# Reading the interface of a minibinder for an SRPBCC protein

Target, a bacterial SRPBCC domain-containing protein: MNAVAERLVVKRTFKAPVERVYAAWTDAEQMKRWFAPGTMTVPSAEVDVREGGRYRVQMSEGGNDCEFHTTGGVYREVIPNERLVFTWQWEGSELETVVTLEFKSLSANETELTLIHEGFDSEETRDKHGQGWDGCLQNLAGFLE

Starting binder, 63 residues: SFSFAPVFIDELEKELKKAQKKLKDLLENGDGTPEEIRYYRRRIKTLKQRIQEYKDELAEAAQ

Co-folded model of the target and the binder:
């Protein structure tokens, strides 16, 4: 039985309209520009942003080996510019988790994103994902500027 | 630096343990073809290299 860790919550404000922040999460070509932490690249991103639609994102350190870390899942809720809920599972892992994004317009050029990630089987795994999300969101901030 | 490297290390270590167990079984049972044994030896080497590269990355980021 899964000993469910407390959910991960990350809040961050971006200097961009809510529509731009939402588009960055729902447009595959934009995701390829930012959707990985640090200096990693995203050689492939596919999204079908609708309830029941699937997504798949490959992250790469680069180099000749073509080894990838791939995640994907299914959108459970899609409310444009307000909310996304999708499952999250690394390929090769048995652990399926759920990510919820809430977008709140604070002003014409300021958006608060709340990222909630839950379903982790341990606090250690949750905290490790928090480190990855912090890196991704730093890159998102740079992308939106 | 903030990265998914800690997650990737965990997944690679699970794969490494599986590959090491499989190679051990092939050698002890005598059922492994030379091709299978070569494959798992190479896979183990590659997994160890990738794990170490991530660990080195994390150590540099912590400076």
């Amino acid at each position: 039985m899964n000993a469910v860790a407390e959910r991960l919550v990350v809040k961050r404000t971006f200097k961009a309209p809510v529509e731009r922040v939402y588009a960055a999460w729902t447009d595959a070509e934009q995701m390829k520009r930012w959707f990985a932490p640090g200096t990693m690249t995203v050689p492939s991103a596919e999204v079908d942003v609708r309830e029941g639609g699937r997504y798949r994102v490959q992250m790469s350190e680069g180099g000749n080996d073509c080894e990838f870390h791939t995640t994907g899942g299914v959108y459970r809720e899609v409310i444009p510019n307000e909310r996304l809920v999708f499952t999250w599972q690394w390929e090769g892992s048995e652990l399926e988790t759920v990510v919820t994004l809430e977008f709140k317009s604070l002003s014409a050029n300021e958006t608060e994103l709340t990222l909630i990630h839950e379903g982790f089987d341990s606090e250690e795994t949750r905290d490790k994902h928090g480190q990855g999300w912090d890196g991704c969101l730093q890159n998102l901030a740079g992308f939106l500027e | 630096s903030f990265s998914f490297a800690p997650v990737f290390i965990d997944e690679l270590e699970k794969e490494l343990k599986k590959a090491q167990k499989k190679l051990k079984d092939l050698l002890e049972n005598g059922d492994g073809t030379p091709e299978e044994i070569r494959y798992y030896r190479r896979r183990i080497k590659t997994l160890k290299q990738r794990i170490q590269e991530y660990k080195d990355e994390l150590a540099e980021a912590a400076q």

The target's site combines a helical stretch from K128 to C136, strand residues including M59, H69 and W90, and loops bearing P37, M40, E61 and E67. The binder meets it with an N-terminal loop and two helices.

All structures and binding outcomes here are computed, not measured. Each mutant is built on and compared with the reference, the best design so far.

## The N-terminal loop and first helix

How would F2S with D10Y change the binder's engagement with the target?

Prediction: Engagement weakens. In the reference, loop residue F2 rests against target D134, and D10 on the first helix forms a salt bridge with target K128. Serine removes the ring and tyrosine the charge. Either loss could matter, but the mutant has no reliable pose to inspect.

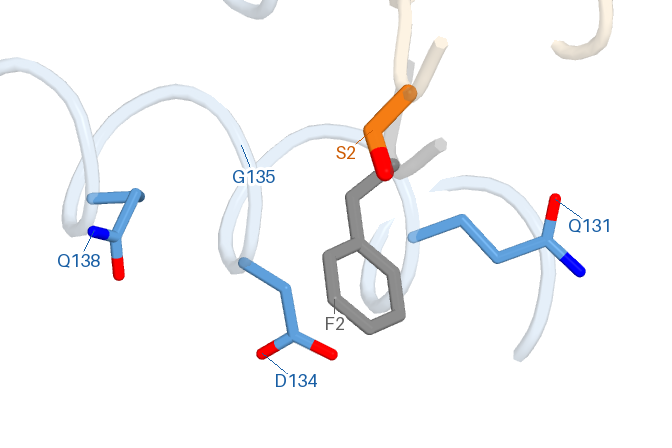
F2S near target Q131 and D134, with the old side chain gray, the new one orange and target residues blue. Dashes in these pictures mark polar contacts in a single prediction; only those that persist from model to model count as bonds in the text.

A colleague expects F4Q, P6W and E57N together to bind more poorly than the reference. Do you agree?

Prediction: Yes, binding is poorer. Binder F4 sits in a pocket formed by target P37, M59, W90, H129, G132 and C136. Binder P6 touches target K128, while E57 has no lasting partner. Polar glutamine probably suits this largely nonpolar pocket badly, though its effect is not isolated.

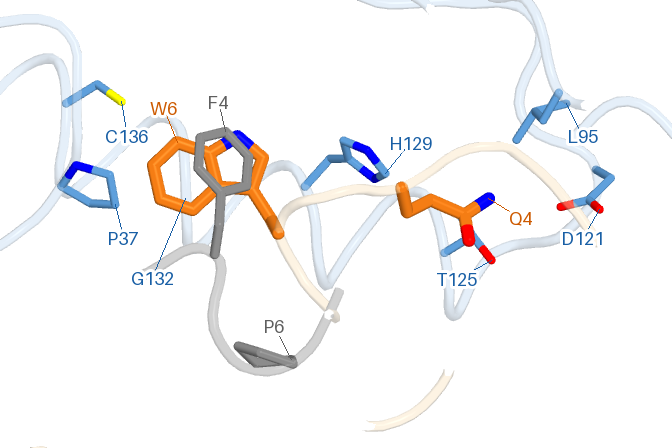
F4Q and P6W overlaid on the reference pose, near target P37, T125 and H129.

Is the mutant with V7L and F8R going to bind worse?

Prediction: Yes, worse. Binder V7 lies against target W90, K128 and H129, and binder F8 against target M40, H69 and W90. Added bulk and charge may both disturb this packing.

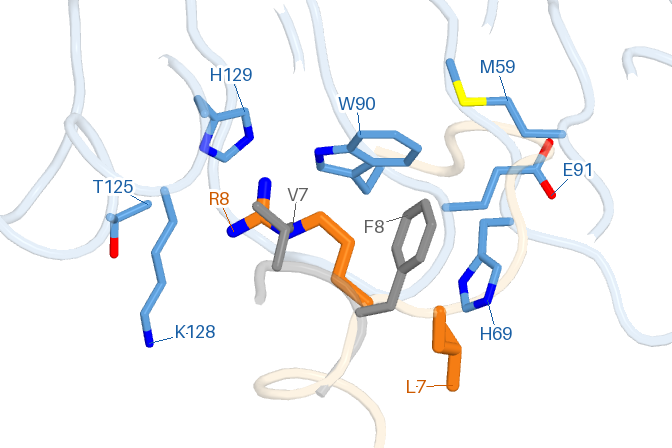
V7L and F8R overlaid on the reference pose, near target H69, W90 and K128.

Compared with the reference, does F4Y improve binding?

Prediction: No, binding declines. Tyrosine keeps the ring but adds a hydroxyl, which may find no good hydrogen-bond partner in the pocket.

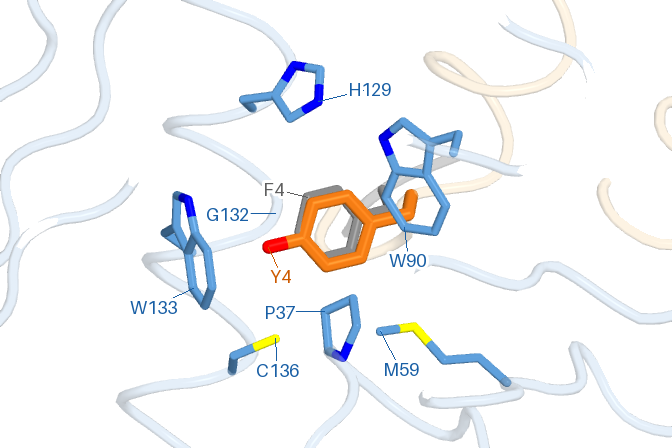
F4Y among target P37, M59, W90 and W133.

Is F8H an edit I would regret ordering?

Prediction: Probably, as binding gets worse. Histidine is smaller and more polar than phenylalanine, so it likely covers target M40, H69 and W90 less well.

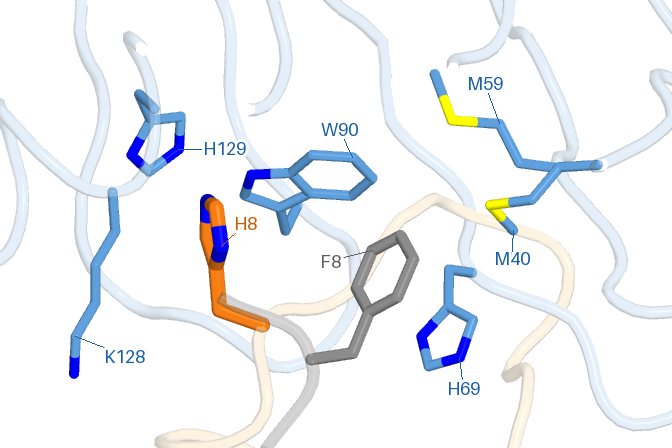
F8H overlaid on the reference pose, near target M40, H69 and W90.

## The two helices and the adjoining loop

What does R50V do to engagement with the target?

Prediction: It weakens engagement. From the binder's second helix, R50 makes a salt bridge with target E67 and a hydrogen bond to target H69. Valine's short hydrocarbon side chain can make neither.

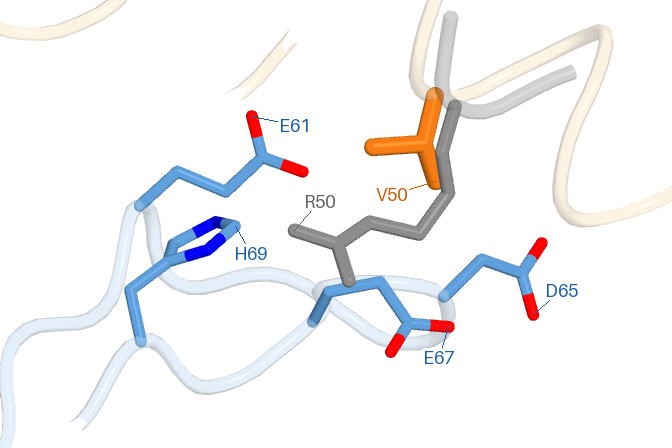
R50V near target E67 and H69.

Is my colleague justified in thinking that F4D binds more poorly?

Prediction: Yes, far more poorly. The ring that packs against target M59 and W90 gives way to a short, charged side chain, presumably costly to bury.

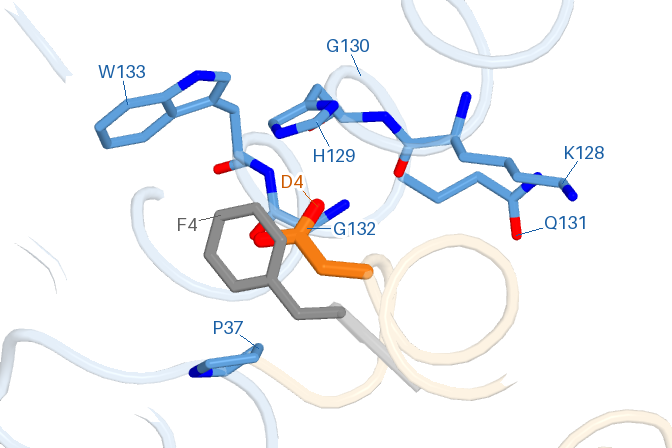
F4D overlaid on the reference pose, near target P37, H129 and G132.

Will V7L alone bind the target worse?

Prediction: Yes, worse. Leucine is still hydrophobic, but it is longer and branches differently. The space beside target W90, K128 and H129 seems to suit compact valine better.

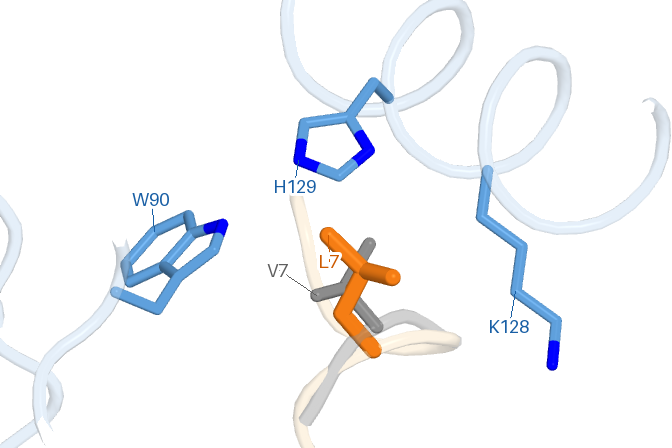
V7L beside target W90, K128 and H129.

Could you tell me whether F8A, E11V and R50F together improve on the reference?

Prediction: No, binding declines. The binder gives up both the F8 ring and the R50 charge, while E11 only grazes target G92 and S93. The first two losses are plausible causes, given the single edits at those positions.

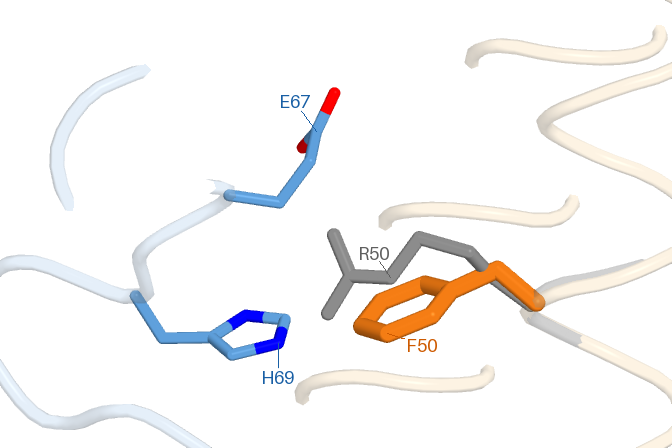
R50F overlaid on the reference pose, near target E67 and H69.

Would I regret ordering F2G, F4M and K17A together?

Prediction: Very likely, as binding gets much worse. Binder K17 has no regular contact, but F2 leans on target D134 and F4 occupies the pocket. Flexible methionine may replace a flat ring poorly, although the edits cannot be separated here.

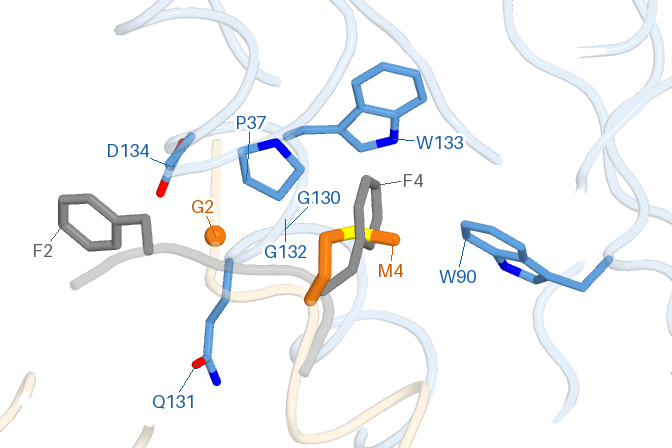
F2G and F4M overlaid on the reference pose, near target P37, W90 and D134.

How would R50A alter engagement?

Prediction: Engagement weakens. Alanine favors helices, yet it falls short as valine does. This points to arginine's lost interactions with target E67 and H69 as the shared cause.

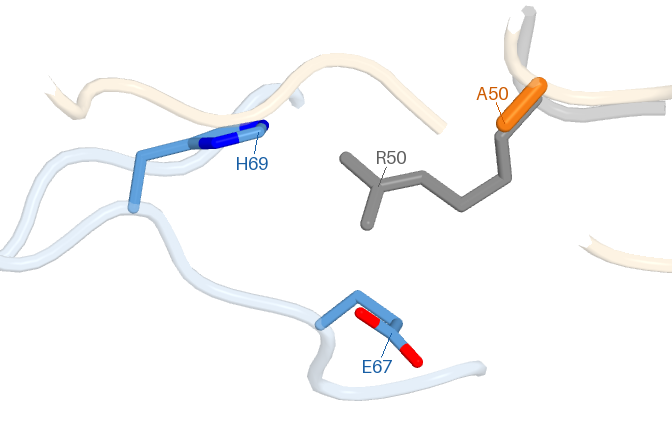
R50A overlaid on the reference pose, near target E67 and H69.

Is it true, as a colleague suggests, that S3P with R50N binds more poorly?

Prediction: Yes, it does. The backbone of binder S3 hydrogen-bonds to that of target Q131 and G132. Proline lacks an amide hydrogen and constrains the loop, while asparagine lacks arginine's reach and charge. Either could be responsible.

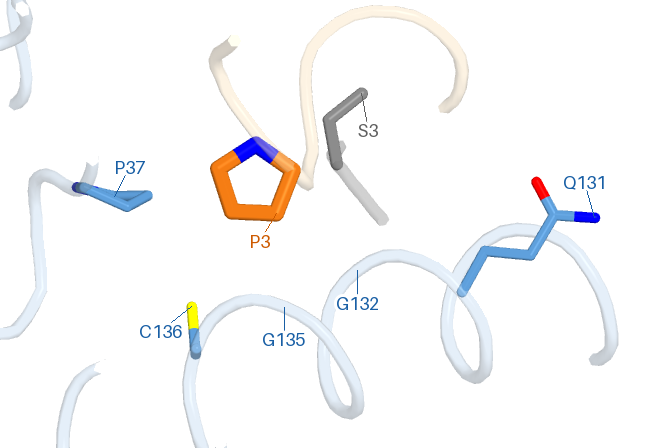
S3P near target P37, Q131 and G132.

Is E15R going to bind worse?

Prediction: No, better, and this mutant becomes the reference. On the binder's first helix, E15 has no stable partner, whereas R15 forms a salt bridge with target E67 and a hydrogen bond to the backbone of target F68. Binder L12 also gains packing against target E67 and H69, and binder R42 pairs with target D65. These gains apparently outweigh the loss of R50's contacts with target E67 and of D10's packing against target K128.

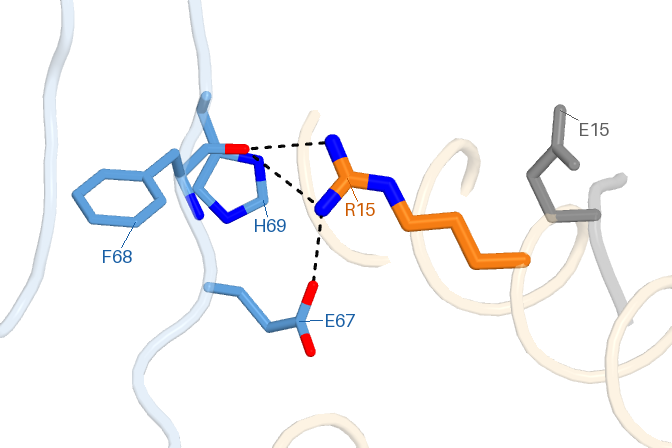
E15R beside target E67, F68 and H69.

Relative to this reference, do L47K, R50N and Y54R improve binding?

Prediction: No, binding declines sharply, with no dependable pose. In the reference, binder L47 touches target E67, and binder R50 and Y54 touch target E61. Placing positive charges near these acidic residues seems not to compensate for changing the second helix's packing face.

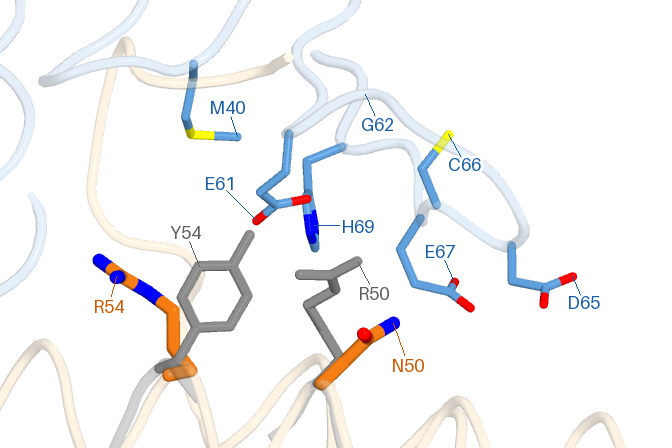
R50N and Y54R overlaid on the reference pose, near target E61, E67 and H69.

## The pocket and its rim

As far as binding goes, would I regret ordering F4W?

Prediction: No, binding improves, and W4 joins R15 in the reference. Tryptophan keeps all of phenylalanine's partners and also reaches target W88 and W133. Its broader ring system probably fills the pocket more fully, adding aromatic surface where tyrosine adds only a hydroxyl.

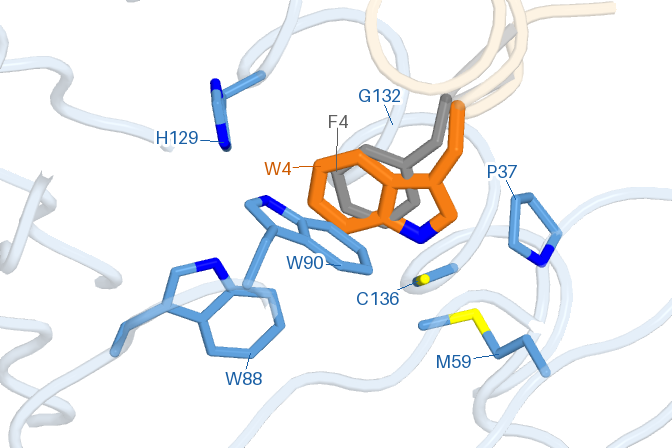
F4W among target P37, M59, W88 and W90.

How would F2G, E11L and R15A together change engagement?

Prediction: Engagement strengthens, and all three edits carry forward. Binder L11 packs against target W90, where E11 only brushes target E91 and G92. G2 gives up the ring's packing on target Q131 and D134, and A15 loses arginine's links to target E67 and F68. Binder L12 and L47 also part from target E67. The new hydrophobic contact may offset these losses, but no mutant tests it alone.

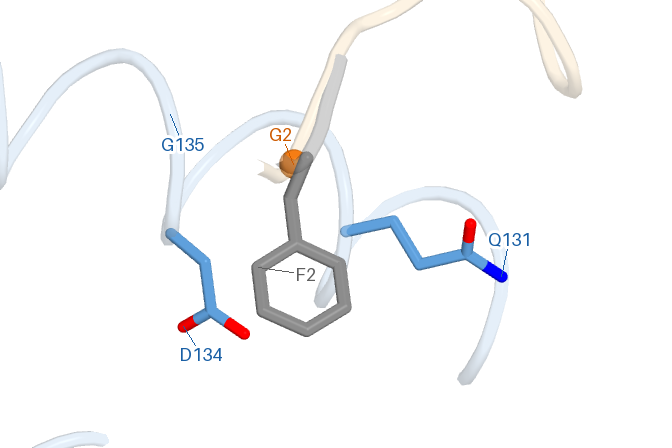
F2G near target Q131, D134 and G135.

My colleague thinks S3T with K14I binds more poorly than the reference. What is your view?

Prediction: It binds more strongly and becomes the reference. Binder T3 keeps serine's backbone hydrogen bonds to target Q131 and G132. I14 just skims target G92, where K14 has no consistent contact. These small differences do not explain the gain.

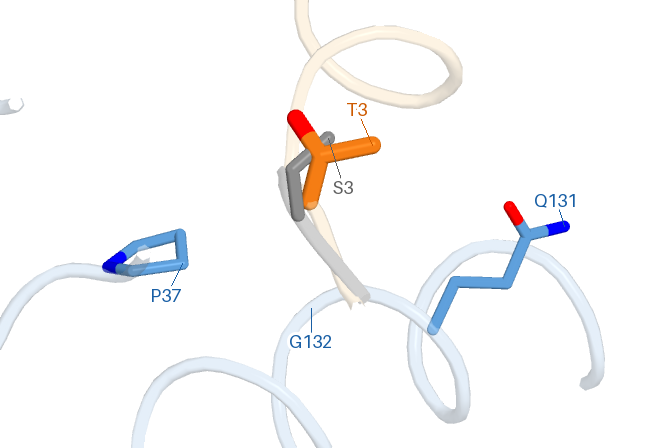
S3T beside target P37, Q131 and G132.

Will W4S with D10W bind worse?

Prediction: Yes, far worse, so the reference stands. Binder S4 keeps none of tryptophan's pocket contacts, and W10 trades the salt bridge to target K128 for packing on target W90, L95, T125 and H129. The pose shifts: binder P6 meets target Q131 and binder F8 meets target P37 and M59, while T3 loses its backbone bonds and R50 its packing on target E67. A tryptophan elsewhere apparently cannot replace the one in the pocket.

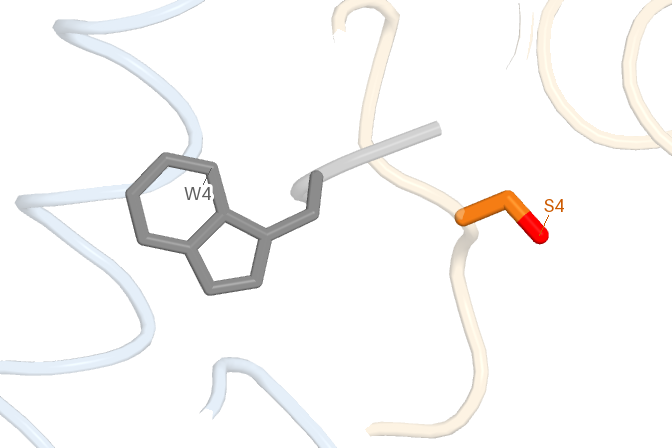
W4S, with the reference binder overlaid on the mutant's pose.

## The whole interface

The best design overall: SGTWAPVFIDLLEIALKKAQKKLKDLLENGDGTPEEIRYYRRRIKTLKQRIQEYKDELAEAAQ

It carries F2G, S3T, F4W, E11L, K14I and E15A relative to the start, and is predicted to bind far better, with a confidently modelled interface.

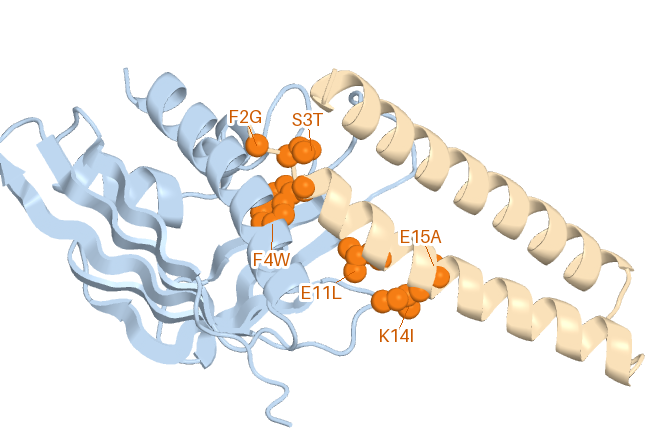
The final complex, target pale blue and binder pale orange, with side chains that differ from the start as orange spheres.

The predictions favor a large aromatic anchor at binder position 4, with tryptophan the best tried. Around it, compact V7, aromatic F8 and hydrophobic L11 cover target W90, and binder L12 touches target H69. Binder P6 and acidic D10 meet target K128, while the backbone at position 3 pairs with target Q131 and G132. On the second helix, long, positive R50 pairs with target E67, and both it and Y54 hydrogen-bond to target H69. Binder F2 and R15 are dispensable, at least alongside L11.

The predictions disfavor small or polar replacements at position 4, even tyrosine, as well as leucine at 7, polar residues at 8 and short, uncharged ones at 50.